# Designing a minibinder against CapF

The target is the capsular polysaccharide assembling protein CapF C-terminal domain-containing protein.

Target sequence: METKNIWNDVQNPLELHTDNRGSIVDIFYKSNIEHVAVINSKPNTLRGNHYHKQSTQHMLMTKGSLEYWYKPANSNEAPQMILAKEGDMVSTFPNEIHALVIRGDGNQFVVFSEGVRGGSDYESDTFRVENIVPEDKMPA

Starting binder sequence: MTEAEIRSQLFERGLEILREAGRELAARQGPGEAHHAMDEAFDEFNIRTARGFRALREAGLTSEASSRRLADRLLRRFERTIRRILARR

A model of the two together, with the target as the first chain:
Amino acid sequence: METKNIWNDVQNPLELHTDNRGSIVDIFYKSNIEHVAVINSKPNTLRGNHYHKQSTQHMLMTKGSLEYWYKPANSNEAPQMILAKEGDMVSTFPNEIHALVIRGDGNQFVVFSEGVRGGSDYESDTFRVENIVPEDKMPA
Amino acid sequence: MTEAEIRSQLFERGLEILREAGRELAARQGPGEAHHAMDEAFDEFNIRTARGFRALREAGLTSEASSRRLADRLLRRFERTIRRILARR
């Protein structure tokens, strides 16, 4: 798992430009993004509890927040959590179990996928596992 | 309500979620629609089972080992059922 804020953590070759009209920030440069989706989440919901073997996914928060829970696949380690807020992008790599908890306000995020995503390709690369989110941390 | 009754209700609720997902899959077209329905059903299944585990804890009927066994049975049932539904398409 990696996380960055697209406005605060800008590194070459990506650029941030600011003037009297506002700001423009680059998100990707010459990246192999094969699929892009926008996800709207209602309040108090859960997504994920799976991992992928081939794809890498980048989730950019555009509105609201989520708790990103993760651990290595086939590991007895306790899951870890980070809070992703608007402007944060979380990258999910192959063989990493992840689950998303959305609290009472809902959210919106954009998923940029490298590798297989969509149709039968997604299902063949999606491996569902037992819920990694601690019971007392699950949405109400 | 007893631990056994709560566990039975969790299992029955899981089966209801699977039946509903099966009806939605039968109504949808294309493989993309099928995997979204599976993800939706799986997410709902996880929320419902967590509510049931919370009810067990609040009733003083908690056992980590018992809860893990129930979750594993429900997950394997979910996977077999959904895969079977998708294979019919």

Every structure and binding effect described here is predicted by computation rather than measured.

## Helices 1 and 2 along the target's loops

The first design combines His35Gln and Asp39Tyr in the binder's helix 2, and is a poorer predicted binder than the starting sequence, which remains the baseline. Originally, His35 rests against target Tyr122, while Asp39 hydrogen-bonds to that tyrosine and forms a salt bridge with target Arg128. The variant cannot be placed reliably on the target, so its contacts are unknown. Losing the negative charge at position 39 is a plausible contributor.

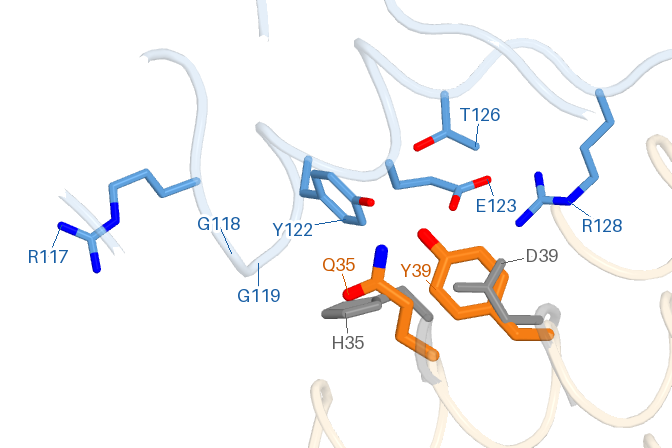
His35Gln and Asp39Tyr, with old side chains in gray, new ones in orange, and target residues including Tyr122, Glu123 and Arg128 in blue. These views use one predicted model apiece and draw its polar contacts as dashes; a bond that most other predictions lack is treated as absent in the text.

Leu18Asn in helix 1 and Gly32Glu in helix 2 are together predicted to be strongly beneficial, and both enter the baseline. Neither makes much contact: Asn18 grazes target Arg128, and Glu32, like the glycine, only brushes target Gly119. The binder shifts, however. Its Arg7 gains a salt bridge with target Glu135 and its Phe11 settles against target Val129 and Glu130, while helix 2 gives up some contacts with target Tyr122, Asn49 and Leu46. The benefit may come from recruiting helix 1, though neither substitution can be credited alone.

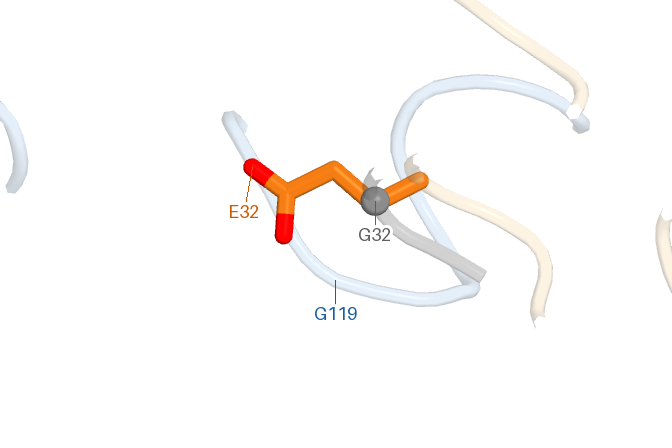
Gly32Glu beside target Gly119.

Ser8Arg in helix 1 with Phe42His in helix 2 gives a better predicted binder, and both are carried forward. Position 8 stays in marginal contact with target Glu130. His42 lies against target Arg128 as the phenylalanine does, but adds hydrogen bonds to the backbone of target Asn49 and Val129. Loops often expose backbone polar groups, which a histidine ring can satisfy and a phenyl ring cannot. That is the likelier explanation, although His42 is not tested separately.

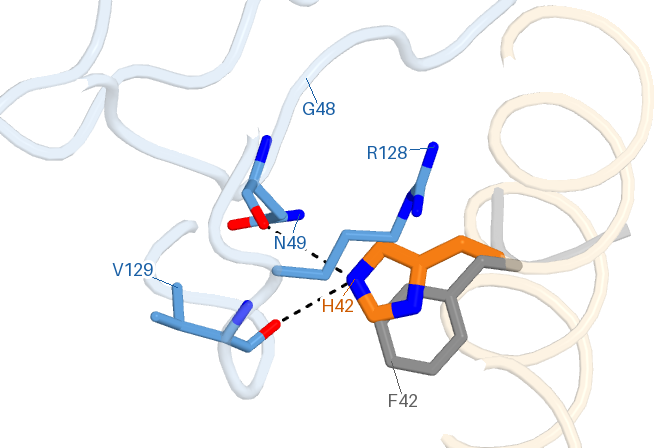
Phe42His among target Gly48, Asn49, Arg128 and Val129.

## Positions facing target Leu46, Glu135 and Met138

Asp43Glu and Arg57Tyr, both in helix 2, are predicted to be deleterious as a pair and are dropped. Asp43 sits against target Leu46 and Arg47, whereas the longer glutamate retains only Leu46. Tyr57 loses the arginine's salt bridge to target Glu135 and finds no lasting partner. A new contact between binder Leu15 and target Arg128 apparently does not compensate.

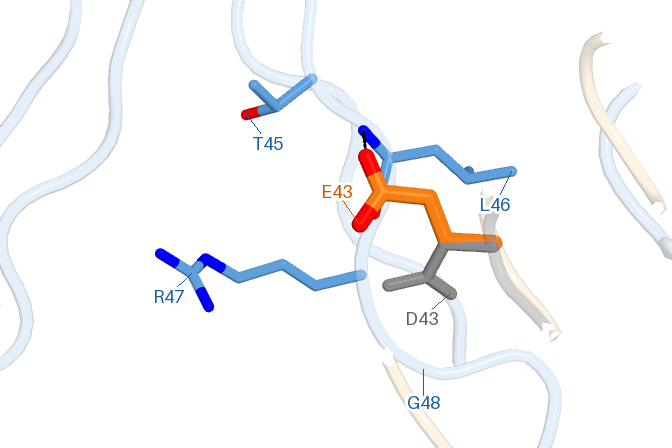
Asp43Glu beside target Thr45, Leu46, Arg47 and Gly48.

With Arg7Glu and Leu15Glu in helix 1, the design is a much poorer predicted binder, so the baseline stands. The salt bridge from position 7 to target Glu135 disappears, as does the light contact from position 15 to target Arg128. Binder Phe11 also leaves its site. Added negative charge near target Glu130 and Glu135 probably pushes this helix away.

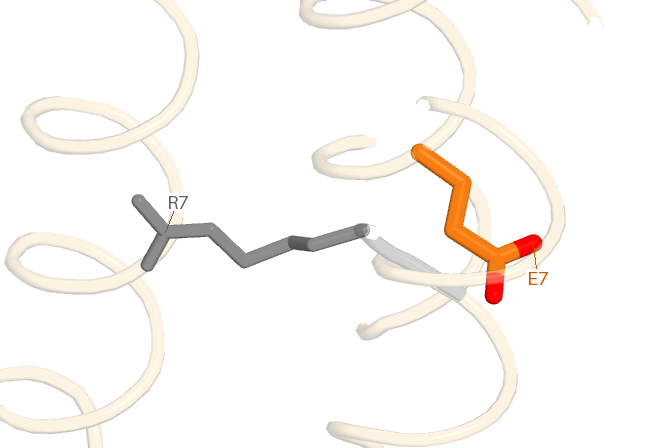
Arg7Glu, with the old binder laid onto the new pose and no target residue near enough to draw.

Ala50His, alone in helix 2, is predicted to be strongly deleterious and is not kept. The alanine's methyl group nestles against target Met138, and histidine reaches both Met138 and Glu135. Touching more of the target need not mean fitting it better: the ring may be too bulky or too polar for this spot.

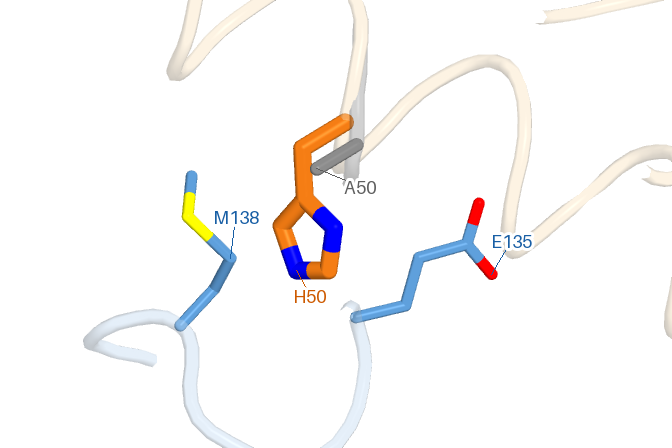
Ala50His beside target Glu135 and Met138.

The next design pairs the reversion Glu32Gly with Ala50Ser, and is a far poorer predicted binder than the baseline. Position 32 has no stable target contact in either form, and Ser50 still meets target Met138. Elsewhere, binder Arg7 and Phe11 lose their contacts, while Asp39 regains its hydrogen bond to target Tyr122. This resembles a return toward the starting arrangement, which either substitution could cause. Neither is retained.

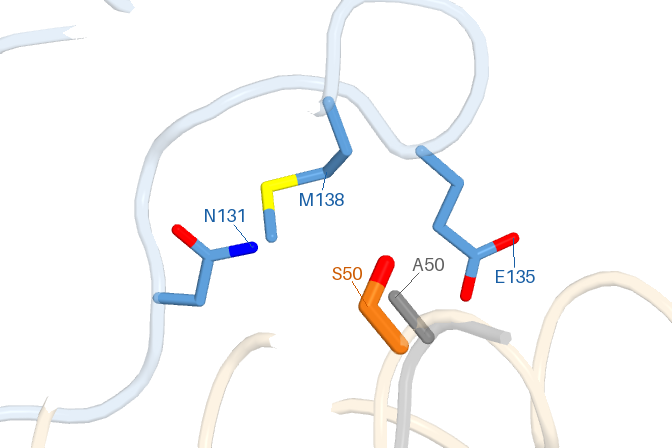
Ala50Ser with target Asn131, Glu135 and Met138.

Met38Gln with Ala50Lys, both in helix 2, is predicted to be deleterious, leaving the baseline unchanged. Gln38 trades a faint contact with target Arg128 for a hydrogen bond to target Glu123, and Lys50 extends along target Asn131 as well as Met138. Binder Arg7, however, loses its salt bridge to target Glu135. Accommodating the long lysine may cost more than the new contacts return.

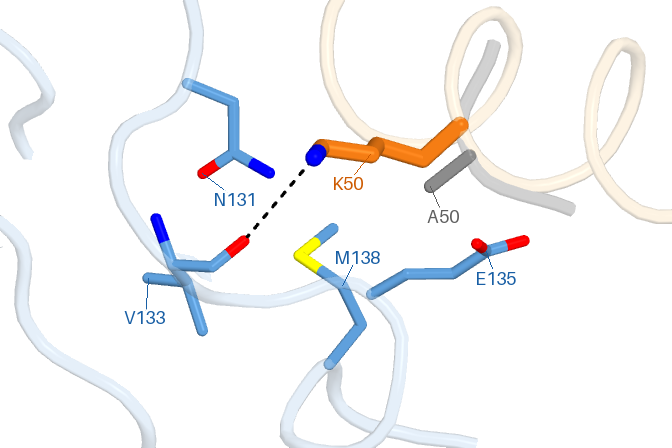
Ala50Lys among target Asn131, Val133, Glu135 and Met138.

## Around target Arg128 and Arg47

Phe11Thr and Leu15Asn in helix 1 make a poorer predicted binder and are set aside. Phe11 covers target Val129 and Glu130, while the smaller threonine keeps only Glu130. Asn15 skims target Val129 and Glu130 in addition to Arg128, but engages none firmly. The pair probably buries less nonpolar surface than the baseline does.

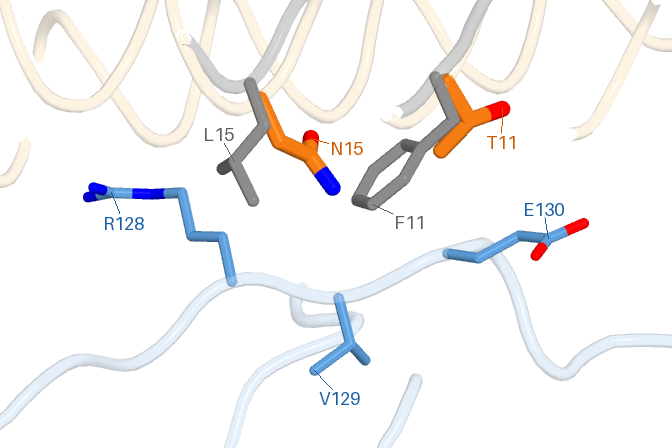
Phe11Thr and Leu15Asn opposite target Arg128, Val129 and Glu130.

The single substitution Asp39Arg is predicted to be deleterious, so aspartate stays. Its salt bridge with target Arg128 gives way to glancing contacts with target His50 and Arg128. Because nothing else is substituted, this supports a preference for negative over positive charge opposite that arginine.

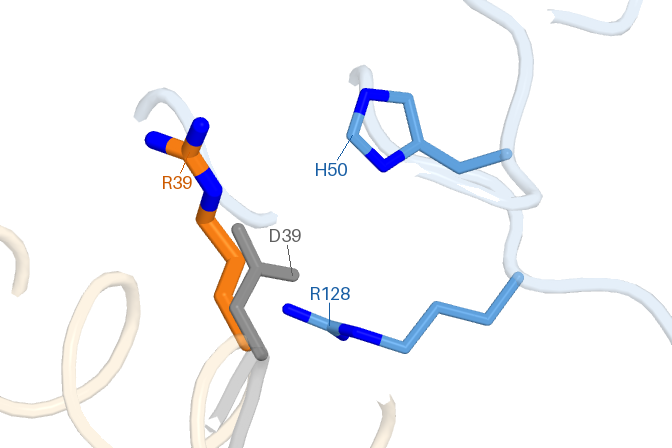
Asp39Arg near target His50 and Arg128.

Combining Phe11Asp with His42Arg yields a much poorer predicted binder, and the baseline holds. Asp11 loses the ring's contacts with target Val129 and Glu130. Arg42 preserves the hydrogen bonds to the backbone of target Asn49 and Val129, but puts a positive charge beside target Arg128. The binder shifts, and its Arg7 salt bridge breaks. Both lost nonpolar contact and charge repulsion could contribute.

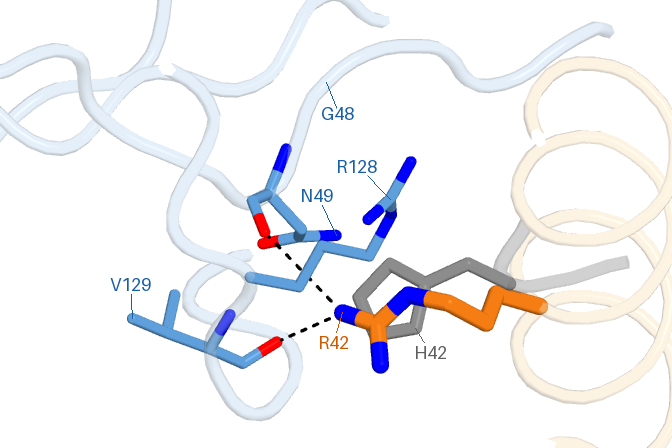
His42Arg among target Gly48, Asn49, Arg128 and Val129.

Asp43Arg and Arg54Asn in helix 2 are predicted to be strongly deleterious together, and are discarded. Arg43 keeps contact with target Leu46 but loses Arg47. Position 54, already only loosely touching target Glu135, Asp136 and Met138, now just brushes Glu135. Since glutamate and arginine at position 43 both lose Arg47 despite their opposite charges, aspartate's short length may matter, although both designs carry a second substitution.

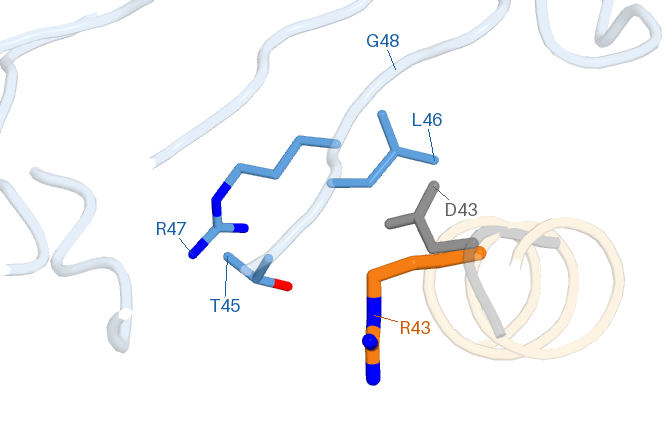
Asp43Arg beside target Thr45, Leu46, Arg47 and Gly48.

## The start and middle of helix 2

Pro31Glu with Asn46Ser is predicted to be roughly neutral, and the baseline is retained. Pro31 leans on target Gly119 and Ser120, whereas Glu31 spreads over target Ser120, Asp121 and Glu123 and hydrogen-bonds to Ser124 and the Glu123 backbone. Position 46 stays against target Asn131. Losses elsewhere may offset the gains, including hydrogen bonds from binder His35 to target Glu123 and from binder His42 to target Asn49.

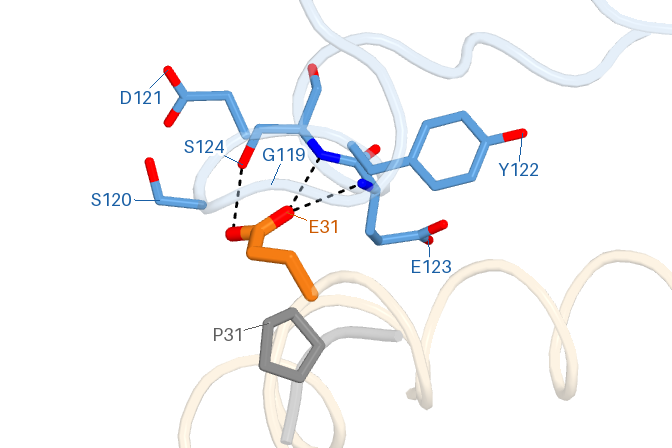
Pro31Glu beside the target segment from Gly119 to Ser124.

Glu44Asp on its own produces a better predicted binder and joins the baseline. Neither side chain makes sustained contact with the target, but binder His42 now also rests against target Asn49, and binder Ile47 against target Met138. Shortening the side chain may subtly adjust how the helix sits, though the contacts do not reveal how.

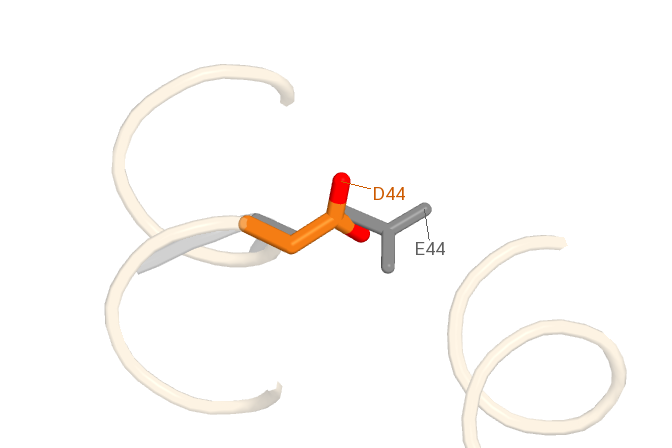
Glu44Asp, with no target residue close enough to be shown.

Asn46Tyr together with Ala50Val is predicted to be strongly deleterious against this new baseline, and is not adopted. Where Asn46 simply meets target Asn131, tyrosine contacts both Glu130 and Asn131 and hydrogen-bonds to their backbone. Val50 touches target Glu135 as well as Met138. Meanwhile, binder Met38 loses target Glu123 and Arg128, and binder Phe11 loses target Val129. The extra bulk may disturb the fit of the rest of the interface.

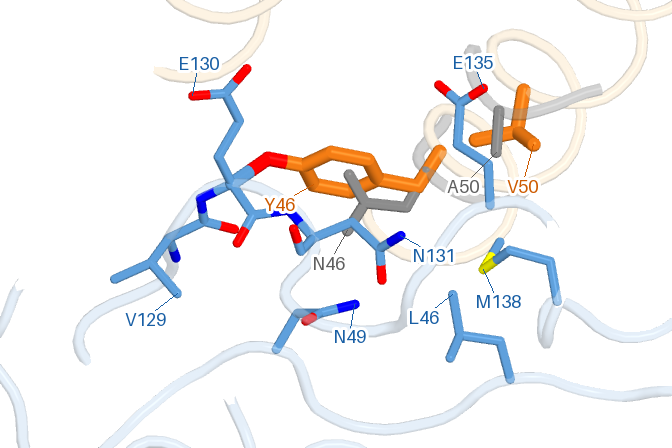
Asn46Tyr and Ala50Val with target residues including Glu130, Asn131, Glu135 and Met138.

A design with Asn46Gln and Ala50Ser is a far poorer predicted binder, so the baseline remains. Gln46 keeps the contact with target Asn131 and adds hydrogen bonds to the backbone of target Val129 and Asn131, while Ser50 stays against target Met138. Binder Arg7 and Phe11 disengage, just as in the earlier design containing Ser50. The recurrence suggests, without proving, that even a small hydroxyl group is unwelcome at position 50.

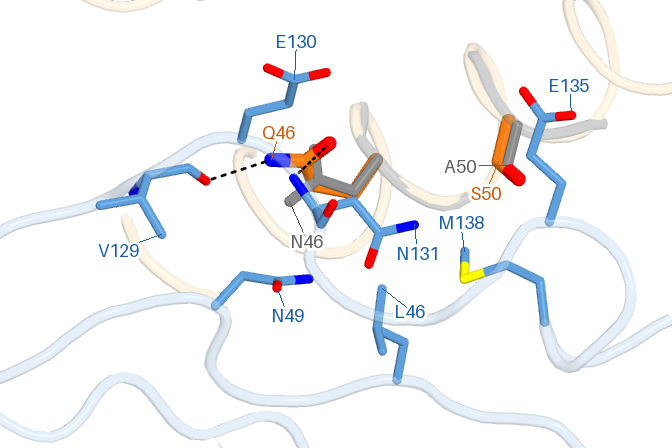
Asn46Gln and Ala50Ser with target residues including Val129, Asn131 and Met138.

## The whole interface

The best design carries Ser8Arg, Leu18Asn, Gly32Glu, Phe42His and Glu44Asp. It is a far better predicted binder than the starting sequence, and its interface is modelled with confidence.

Final binder sequence: MTEAEIRRQLFERGLEINREAGRELAARQGPEEAHHAMDEAHDDFNIRTARGFRALREAGLTSEASSRRLADRLLRRFERTIRRILARR

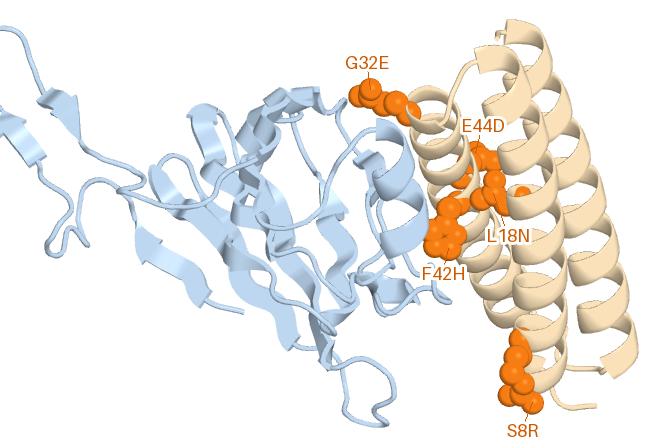
The final complex, with the target in pale blue, the binder in pale orange, and side chains that differ from the start as orange spheres.

The predictions favor a binder whose helix 2 carries most of the interface. Near target Arg128, they favor an acid at binder position 39 and, at 42, a polar ring that can hydrogen-bond to loop backbone. Short Asp43 suits the target stretch from Leu46 to Gly48, and small, nonpolar Ala50 suits target Met138: every design replacing that alanine fares worse. Binder His35 and Met38 engage target Glu123, and Arg57 supplies a positive partner for target Glu135.

The predictions also favor keeping helix 1 engaged, with positive Arg7 at target Glu135 and a large nonpolar residue, Phe11, over target Val129 and Glu130. Most of these preferences are inferred from paired substitutions, with more direct evidence at positions 39 and 50. The predictions disfavor acids on the contact face of helix 1, arginine at 39, 42 or 43, bulk or polarity at 50, and new hydrogen bonds gained at the expense of the helix 1 contacts.